# Designing a minibinder against a type I restriction enzyme R protein N-terminal domain

A surface rich in charged side chains poses a chemical problem: a binder must replace the water around those charges while also fitting the nonpolar groups between them. The site studied here, on a type I restriction enzyme R protein N-terminal domain-containing protein from Gammaproteobacteria, combined basic, acidic and aromatic residues. All structures and binding effects were computed, and would need confirmation by experiment.

Target sequence: MKELLNALDEIIVPRFKQRSAILEEPKNAAYPSTKIRKVGKALFCQFDTDELDIFPYFNQTVPFLNSMCDYTIFYPYENTMFVFLCELKTEKVNNSSKQLESAKLFAEFLINMAEKHLNFKKFMIEYRALIFSTSDKRRFSTNVKKDAYSQYQASQLKYKHLKAGRNCYLDHHCY

Starting binder sequence: RLDLPDITFDEGDVDGDKAARLAKAYLEQADSDEAIYRLAEAMLEYGVDSDKLSDEDQERIAEVYRRYRRR

Predicted complex (target, then binder):
């Protein structure tokens, strides 16, 4: 599994990767930081930058085609590559699954390109959306509790809501 | 220097090379999977950056932690 992570690290240019295991909202200093705690190696990516369109060949007027989630985390866990699609939200919720679905398709593209051109065996790949928010509407799943993932109806992408600002123990979400 | 059974890190340097060297020292002195599991728990609690360890050492810690958590 380290071969796939190393291949992804090789094909992705540095400006879309971060060294830190902290999820932050850079345009809102009051948004609480979420510290990612893990035992294994991960690759943290931020594809949603303001400087360039990631997909310059898409018409920007079509919604969601150039949308990315805030963070993508590639995390090998046993024989599975978990791909965590992370959103950082406030109480004013825009809950469109299409943004997360576009992020999933891009992650699939990266994995397929790495597999095709760096010649490694295919592994089990699992996609999970982790939606962090500051909402006080209800209790959130905690990192230490084994809560079932919900699924979006159309895509069946598994997701859960987490409280922003708490430590997130990544290994506890690898199911 | 190593405190068995308790493993501690300096909270002011958990992201630094000192914490990683201390984690490696604990791993080298570990004589059981339980000792490695306790190291992993401490690293998670304090936020020690496991990516500063060698790939071999990180994988050994992760394998033991995940196996022990399943019990």
């Amino acid at each position: 599994m380290k071969e796939l992570l190393n291949a992804l690290d090789e094909i992705i240019v540095p400006r879309f990767k971060q060294r830190s295991a902290i999820l932050e909202e850079p345009k809102n200093a009051a948004y609480p930081s979420t510290k990612i705690r893990k035992v294994g190696k991960a690759l943290f990516c931020q594809f949603d930058t303001d400087e360039l369109d990631i997909f310059p060949y898409f018409n920007q007027t079509v919604p969601f085609l150039n949308s990315m989630c805030d963070y993508t985390i590639f995390y090998p866990y046993e024989n599975t590559m978990f791909v965590f699609l992370c959103e950082l939200k406030t109480e004013k919720v825009n809950n469109s699954s299409k943004q997360l679905e576009s992020a999933k398709l891009f992650a699939e593209f990266l994995i397929n390109m790495a597999e095709k051109h760096l010649n490694f065996k295919k592994f089990m790949i699992e996609y999970r959306a982790l939606i962090f928010s500051t909402s006080d509407k209800r209790r959130f799943s905690t990192n230490v509790k084994k809560d079932a993932y919900s699924q979006y109806q159309a895509s069946q992408l598994k997701y859960k809501h987490l409280k922003a600002g708490r430590n997130c123990y990544l290994d506890h979400h690898c199911y | 220097r190593l405190d068995l059974p308790d493993i501690t890190f300096d909270e002011g340097d958990v992201d630094g090379d000192k914490a990683a060297r201390l984690a490696k020292a604990y791993l080298e002195q570990a004589d059981s999977d339980e000792a490695i599991y306790r190291l992993a728990e401490a690293m998670l609690e304090y936020g020690v950056d496991s990516d500063k360890l060698s790939d071999e050492d990180q994988e050994r810690i992760a394998e033991v932690y995940r196996r022990y958590r399943r019990r």

The 71-residue binder met the target's Arg37–Lys41 loop through its second helix, the following loop and its third helix. The third helix also reached the target's Tyr75–Glu78 segment, Asp171 and His172. Each candidate carried substitutions in the binder and was compared with the running best, initially the starting design.

## The binder's loops and third helix

The first candidate placed tryptophan at Asp49, methionine at Ser50 and lysine at Arg70. Asp49 had no steady contact, Ser50 hydrogen-bonded to the backbone of target Val39, and Arg70 formed a salt bridge with target Glu78. Predicted binding was far weaker, and no reliable pose emerged. Methionine lacks serine's hydroxyl, although any of the substitutions could have contributed.

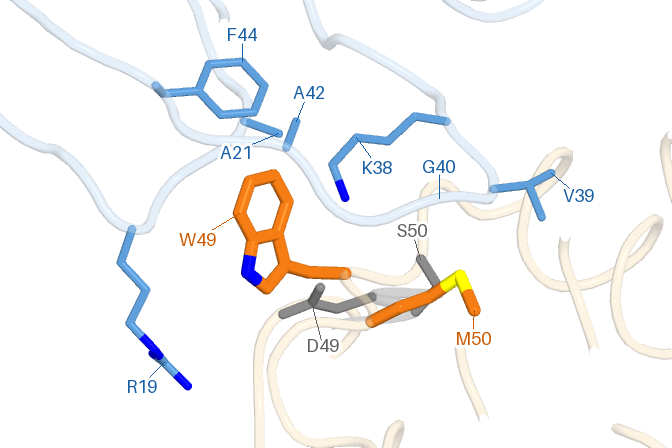
Tryptophan and methionine in place of Asp49 and Ser50 near target Lys38, Val39 and Gly40, with old side chains gray, new ones orange and target residues blue. Dashes in these pictures mark polar contacts in a single prediction; the discussion ignores those that don't recur across predictions.

Serine in place of Asp3 and proline in place of Leu4 altered loop positions with no steady hold on the target. Computed binding went up, and this candidate became the running best. Neither new residue engaged the target, so the contacts did not explain the gain.

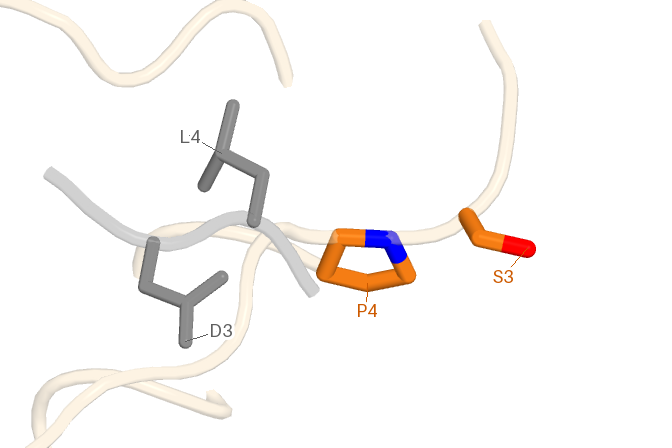
Serine and proline in place of Asp3 and Leu4, with the old binder laid onto the new pose.

Next came arginine in place of Glu45, alanine in place of Glu56 and methionine in place of Arg69. Glu45 hydrogen-bonded through its backbone to target Arg37, Glu56 had no lasting contact, and Arg69 rested against target His172. Predicted binding was stronger, and all three were carried forward. Arg45 kept the backbone bond, while Met69 lay across target Tyr77, Asp171 and His172. Binder Arg70 gained a hydrogen bond to Tyr77, though binder Tyr65 lost its packing against Asp171. Flexible, uncharged methionine plausibly suited the aromatic rings, but its contribution was not isolated.

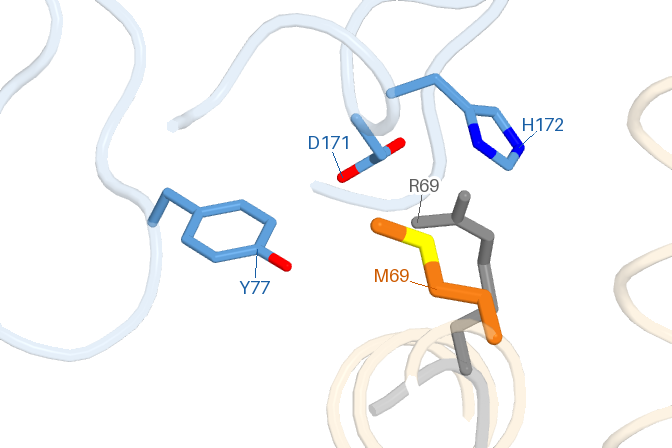
Methionine in place of Arg69 beside target Tyr77, Asp171 and His172.

## Around the target's Arg37–Lys41 loop

Threonine in place of Ser50, the residue bonded to target Val39, was combined with glutamine in place of both Leu22 and Arg71, which made no steady contacts. Computed binding was essentially unchanged, and the running best stood. Thr50 kept the hydrogen bond and added packing against Val39, and binder Asp49 paired with target Lys38, without any net benefit.

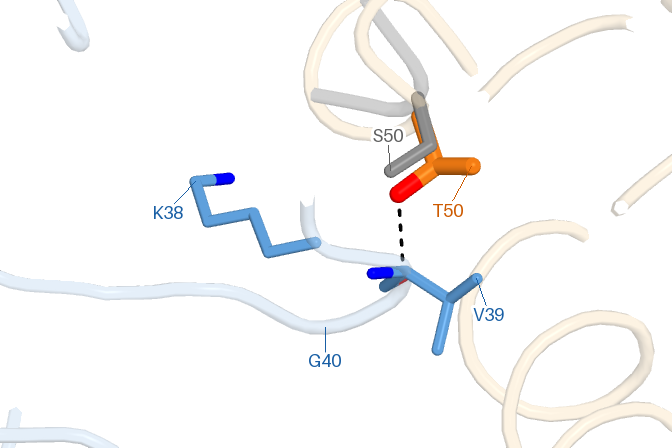
Threonine in place of Ser50 beside target Lys38, Val39 and Gly40.

The same substitution of Ser50 was then accompanied by aspartate in place of Val14 and leucine in place of Ile61, neither a regular contact. Computed binding went up, making this the running best. Thr50 bonded to the backbones of target Lys38 and Val39 and packed against Val39. Binder Gln58 gained a bond to the Val39 backbone, while binder Arg45 lost its bond to target Arg37. Since threonine had brought no gain in the preceding combination, Asp14 or Leu61 may have helped indirectly, although neither engaged the target.

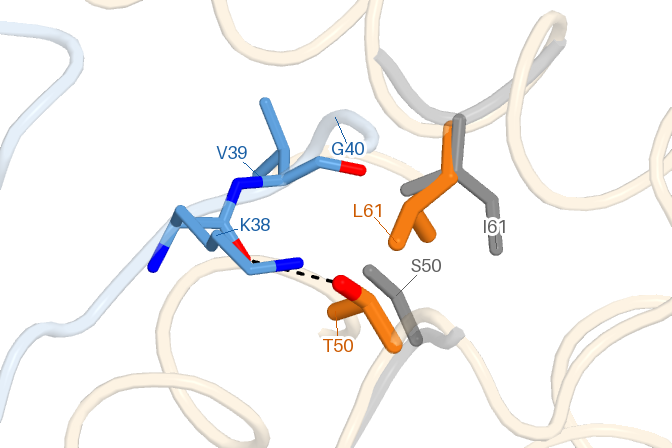
Threonine and leucine in place of Ser50 and Ile61 near target Lys38, Val39 and Gly40.

Another candidate had asparagine in place of Asp51, histidine in place of Asp55 and lysine in place of Glu59. These acids formed salt bridges with target lysines: Asp51 with Lys38, Asp55 with Lys2 and Lys41, and Glu59 with Lys2. Predicted binding was far weaker, with no dependable pose. Removing negative charge and adding positive charge opposite a basic surface was the likely cause.

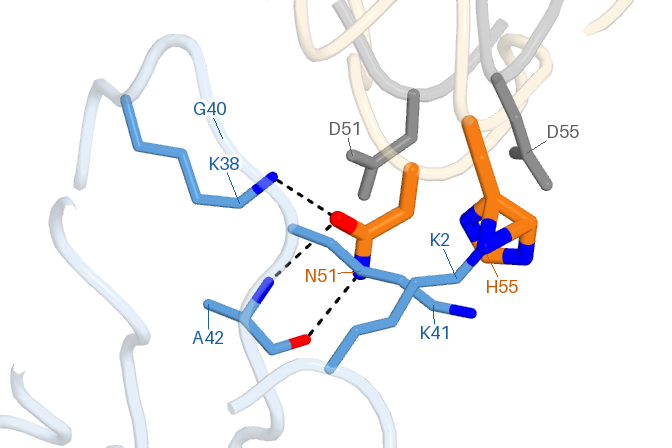
Asparagine and histidine in place of Asp51 and Asp55 near target Lys2, Lys38 and Lys41.

Alanine in place of Leu44 was paired with isoleucine in place of Arg70. Leu44 nestled against target Arg37, Lys38, Val39 and Tyr169, and bonded to Arg37 through its backbone; Arg70 engaged target Tyr77 and Glu78. Computed binding went down sharply. Ala44 only grazed its neighbours, Ile70 made no steady contact, and binder Asp51 lost its salt bridge to Lys38. Alanine was probably too short to fill leucine's space, and isoleucine could not replace arginine's polar bonds.

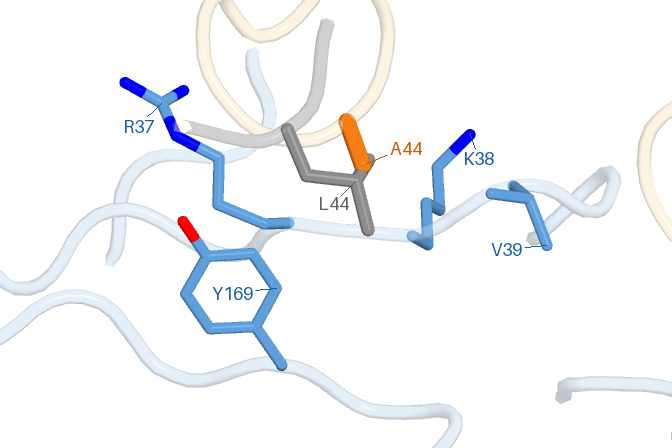
Alanine in place of Leu44 beside target Arg37, Lys38, Val39 and Tyr169.

## The third helix and the target's aromatic residues

Aspartate in place of Arg45, glutamine in place of Ala62 and isoleucine in place of Tyr65 were tested together. Arg45 only brushed the target. Ala62 and Tyr65 both packed against target Val39, and Tyr65 also touched Asp171 and hydrogen-bonded to His172. Predicted binding was much weaker, and the complex could not be modelled with confidence. Glutamine may have crowded Val39, while isoleucine lacked tyrosine's ring and hydroxyl.

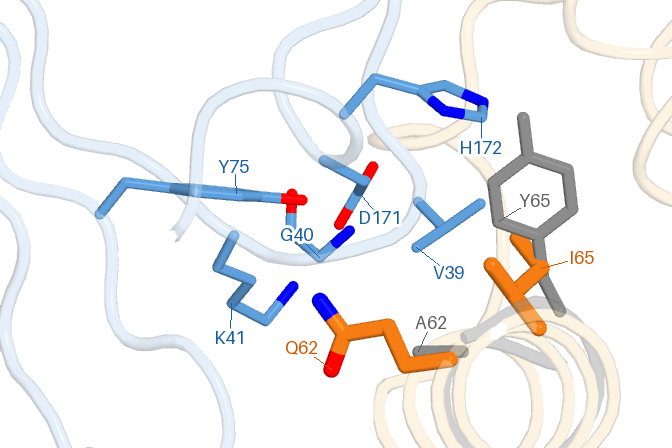
Glutamine and isoleucine in place of Ala62 and Tyr65 near target Val39, Asp171 and His172, with the variant laid onto the earlier pose.

Leucine in place of Pro4, serine in place of Thr50 and arginine in place of Met69 restored three starting residues. Pro4 had no steady contact, Thr50 held the target's Lys38–Val39 backbone, and Met69 covered target Tyr77, Asp171 and His172. Computed binding went down. Ser50 still engaged Val39 but not Lys38, and Arg69 bonded to and packed against His172 alone. The narrower contacts could account for the decline, although Pro4 might also have mattered.

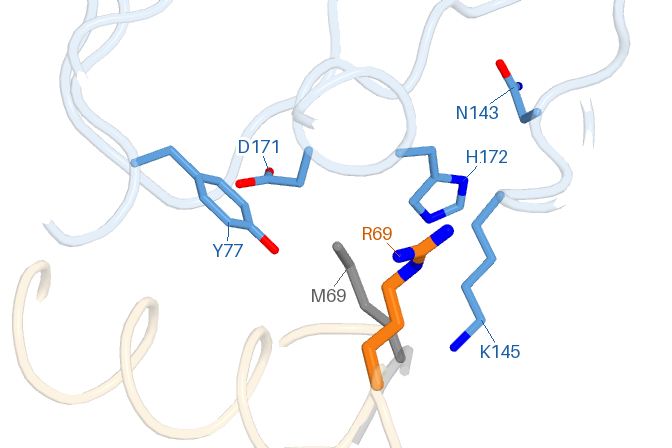
Arginine in place of Met69 near target Tyr77, Asp171 and His172.

The next candidate carried lysine in place of both Arg45 and Arg66, and aspartate in place of Gly47. Arg45 and Gly47 lay lightly against target Arg37. Arg66 packed against target Val39 and Tyr77, hydrogen-bonded to Tyr75 and the Pro76 backbone, and formed a salt bridge with Asp171. Predicted binding was far weaker. Lys66 retained only the Pro76 and Tyr77 contacts, and new salt bridges from Asp47 to target Lys35 and Arg37 did not compensate. Arginine's broad guanidinium group probably reached partners that lysine's single amine could not.

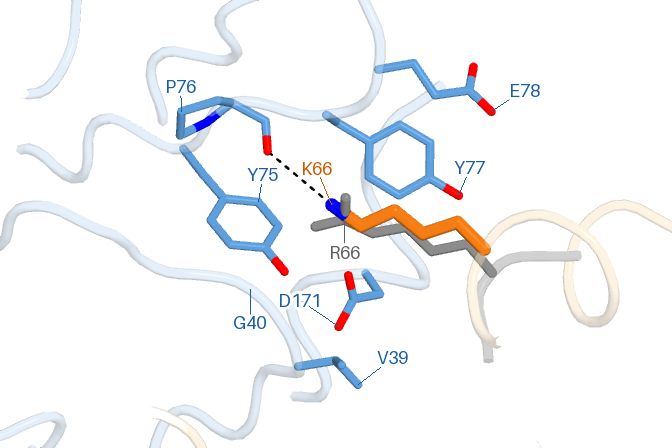
Lysine in place of Arg66 near target Tyr75, Pro76, Tyr77 and Asp171.

## Target Val39 and the flanking lysines

Phenylalanine in place of Asp51 and arginine in place of Gln58 replaced the partner of target Lys38 and a residue that touched target Gly40 and hydrogen-bonded to Val39 and Lys41. Computed binding went down steeply, leaving no credible pose. Phenylalanine could not form the salt bridge, and arginine may have been repelled by Lys41.

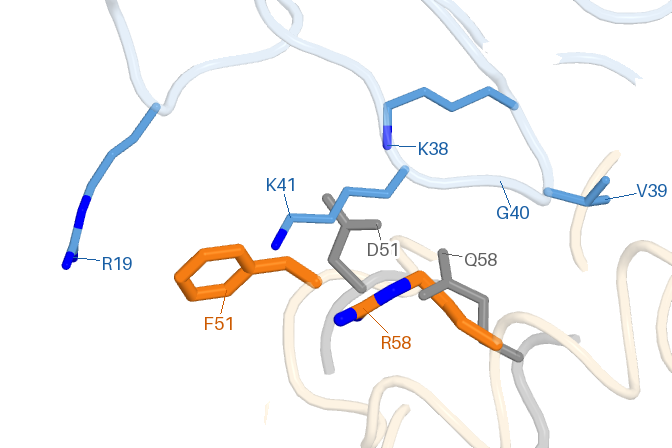
Phenylalanine and arginine in place of Asp51 and Gln58 near target Lys38, Val39, Gly40 and Lys41.

Isoleucine in place of Leu44 came with phenylalanine in place of Ala62 and proline in place of Arg70. Leu44 and Ala62 both lay against target Val39, while Arg70 held target Tyr77 and Glu78. Predicted binding was far weaker, and the pose was unreliable. Altered branching at position 44, bulk at 62 and a helix-breaking proline at 70 were all plausible causes.

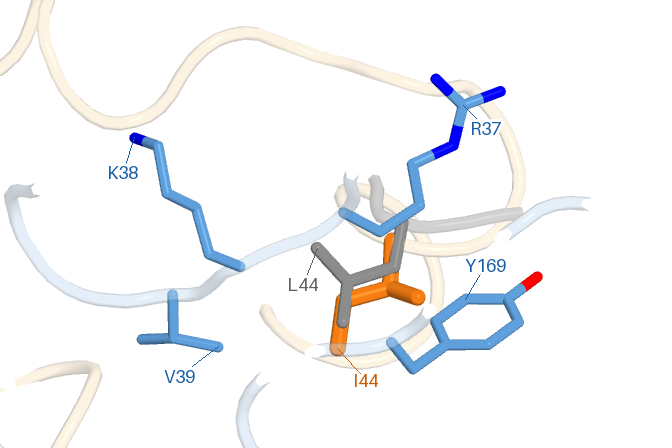
Isoleucine in place of Leu44 near target Arg37, Lys38, Val39 and Tyr169.

Arginine in place of Glu59 and lysine in place of Ala62 changed the residues facing target Lys2 and Val39, respectively. Computed binding went down markedly. Arg59 had no steady partner, and although Lys62 still touched Val39, binder Thr50 and Gln58 lost contacts with that loop. Charge reversal probably hurt, and, as with glutamine and phenylalanine, a larger residue at 62 may have disturbed the fit.

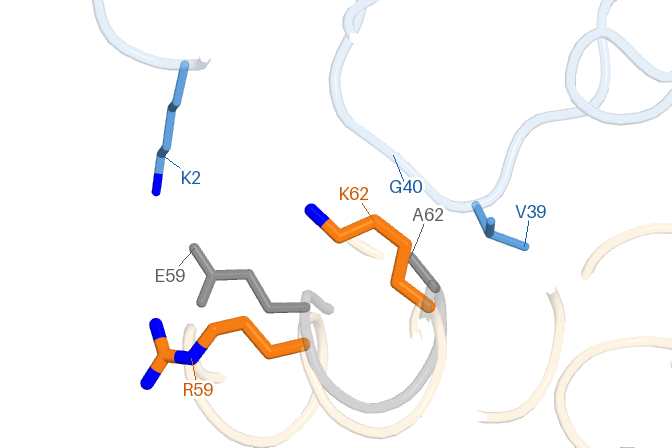
Arginine and lysine in place of Glu59 and Ala62 near target Lys2, Val39 and Gly40.

Asparagine in place of Asp51 was also tried with methionine in place of Gln58, again replacing the partners of target Lys38 and of Val39–Lys41. Predicted binding was much weaker. Asn51 hydrogen-bonded to Lys38 and the backbone of target Ala42, Met58 merely packed against Gly40 and Lys41, and binder Glu59 lost its salt bridge to target Lys2. New hydrogen bonds along the loop apparently could not replace the charge pairs and glutamine's amide.

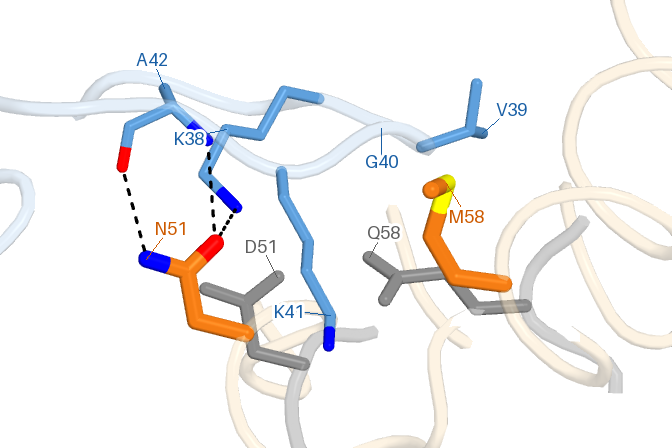
Asparagine and methionine in place of Asp51 and Gln58 near target Lys38, Val39, Lys41 and Ala42.

A further candidate had tyrosine in place of Gly47, glutamate in place of Asp55 and lysine in place of Met69. Gly47 skimmed target Arg37, Asp55 bridged target Lys2 and Lys41, and Met69 covered target Tyr77, Asp171 and His172. Computed binding went down greatly, and no trustworthy pose was found. Lysine, like arginine, may have suited the aromatic patch poorly, but losing the loop glycine or lengthening the acid could equally have been responsible.

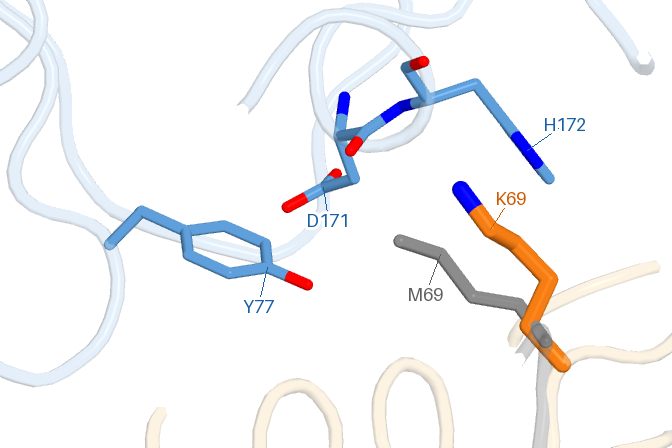
Lysine in place of Met69 near target Tyr77, Asp171 and His172, with the variant laid onto the earlier pose.

## The interface as a whole

The best design overall was the candidate that introduced Asp14, Thr50 and Leu61, retaining Ser3, Pro4, Arg45, Ala56 and Met69 from earlier steps. Its predicted binding was far stronger than that of the starting design, and its interface was modelled with confidence.

Final binder sequence: RLSPPDITFDEGDDDGDKAARLAKAYLEQADSDEAIYRLAEAMLRYGVDTDKLSDADQERLAEVYRRYMRR

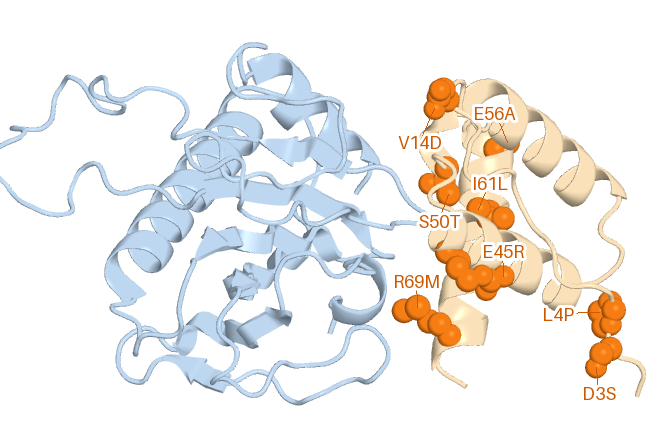
The final complex, with the target pale blue, the binder pale orange and side chains that differ from the start as orange spheres.

Because substitutions came in groups, preferences at single positions remained inferences. Around the target's Arg37–Lys41 loop, the predictions favored leucine at binder position 44, a hydroxyl-bearing residue such as threonine at 50, glutamine at 58 and a small alanine at 62. They favored acids at 51, 55 and 59, opposite target Lys38, Lys41 and Lys2. Toward target Tyr75–Glu78, Asp171 and His172, they favored tyrosine at 65, arginine at 66 and 70, and uncharged methionine at 69. They weighed against neutralizing or reversing the acids, enlarging Ala62, shrinking Leu44, and assuming that a similar side chain, such as lysine for Arg66, would preserve the same contacts.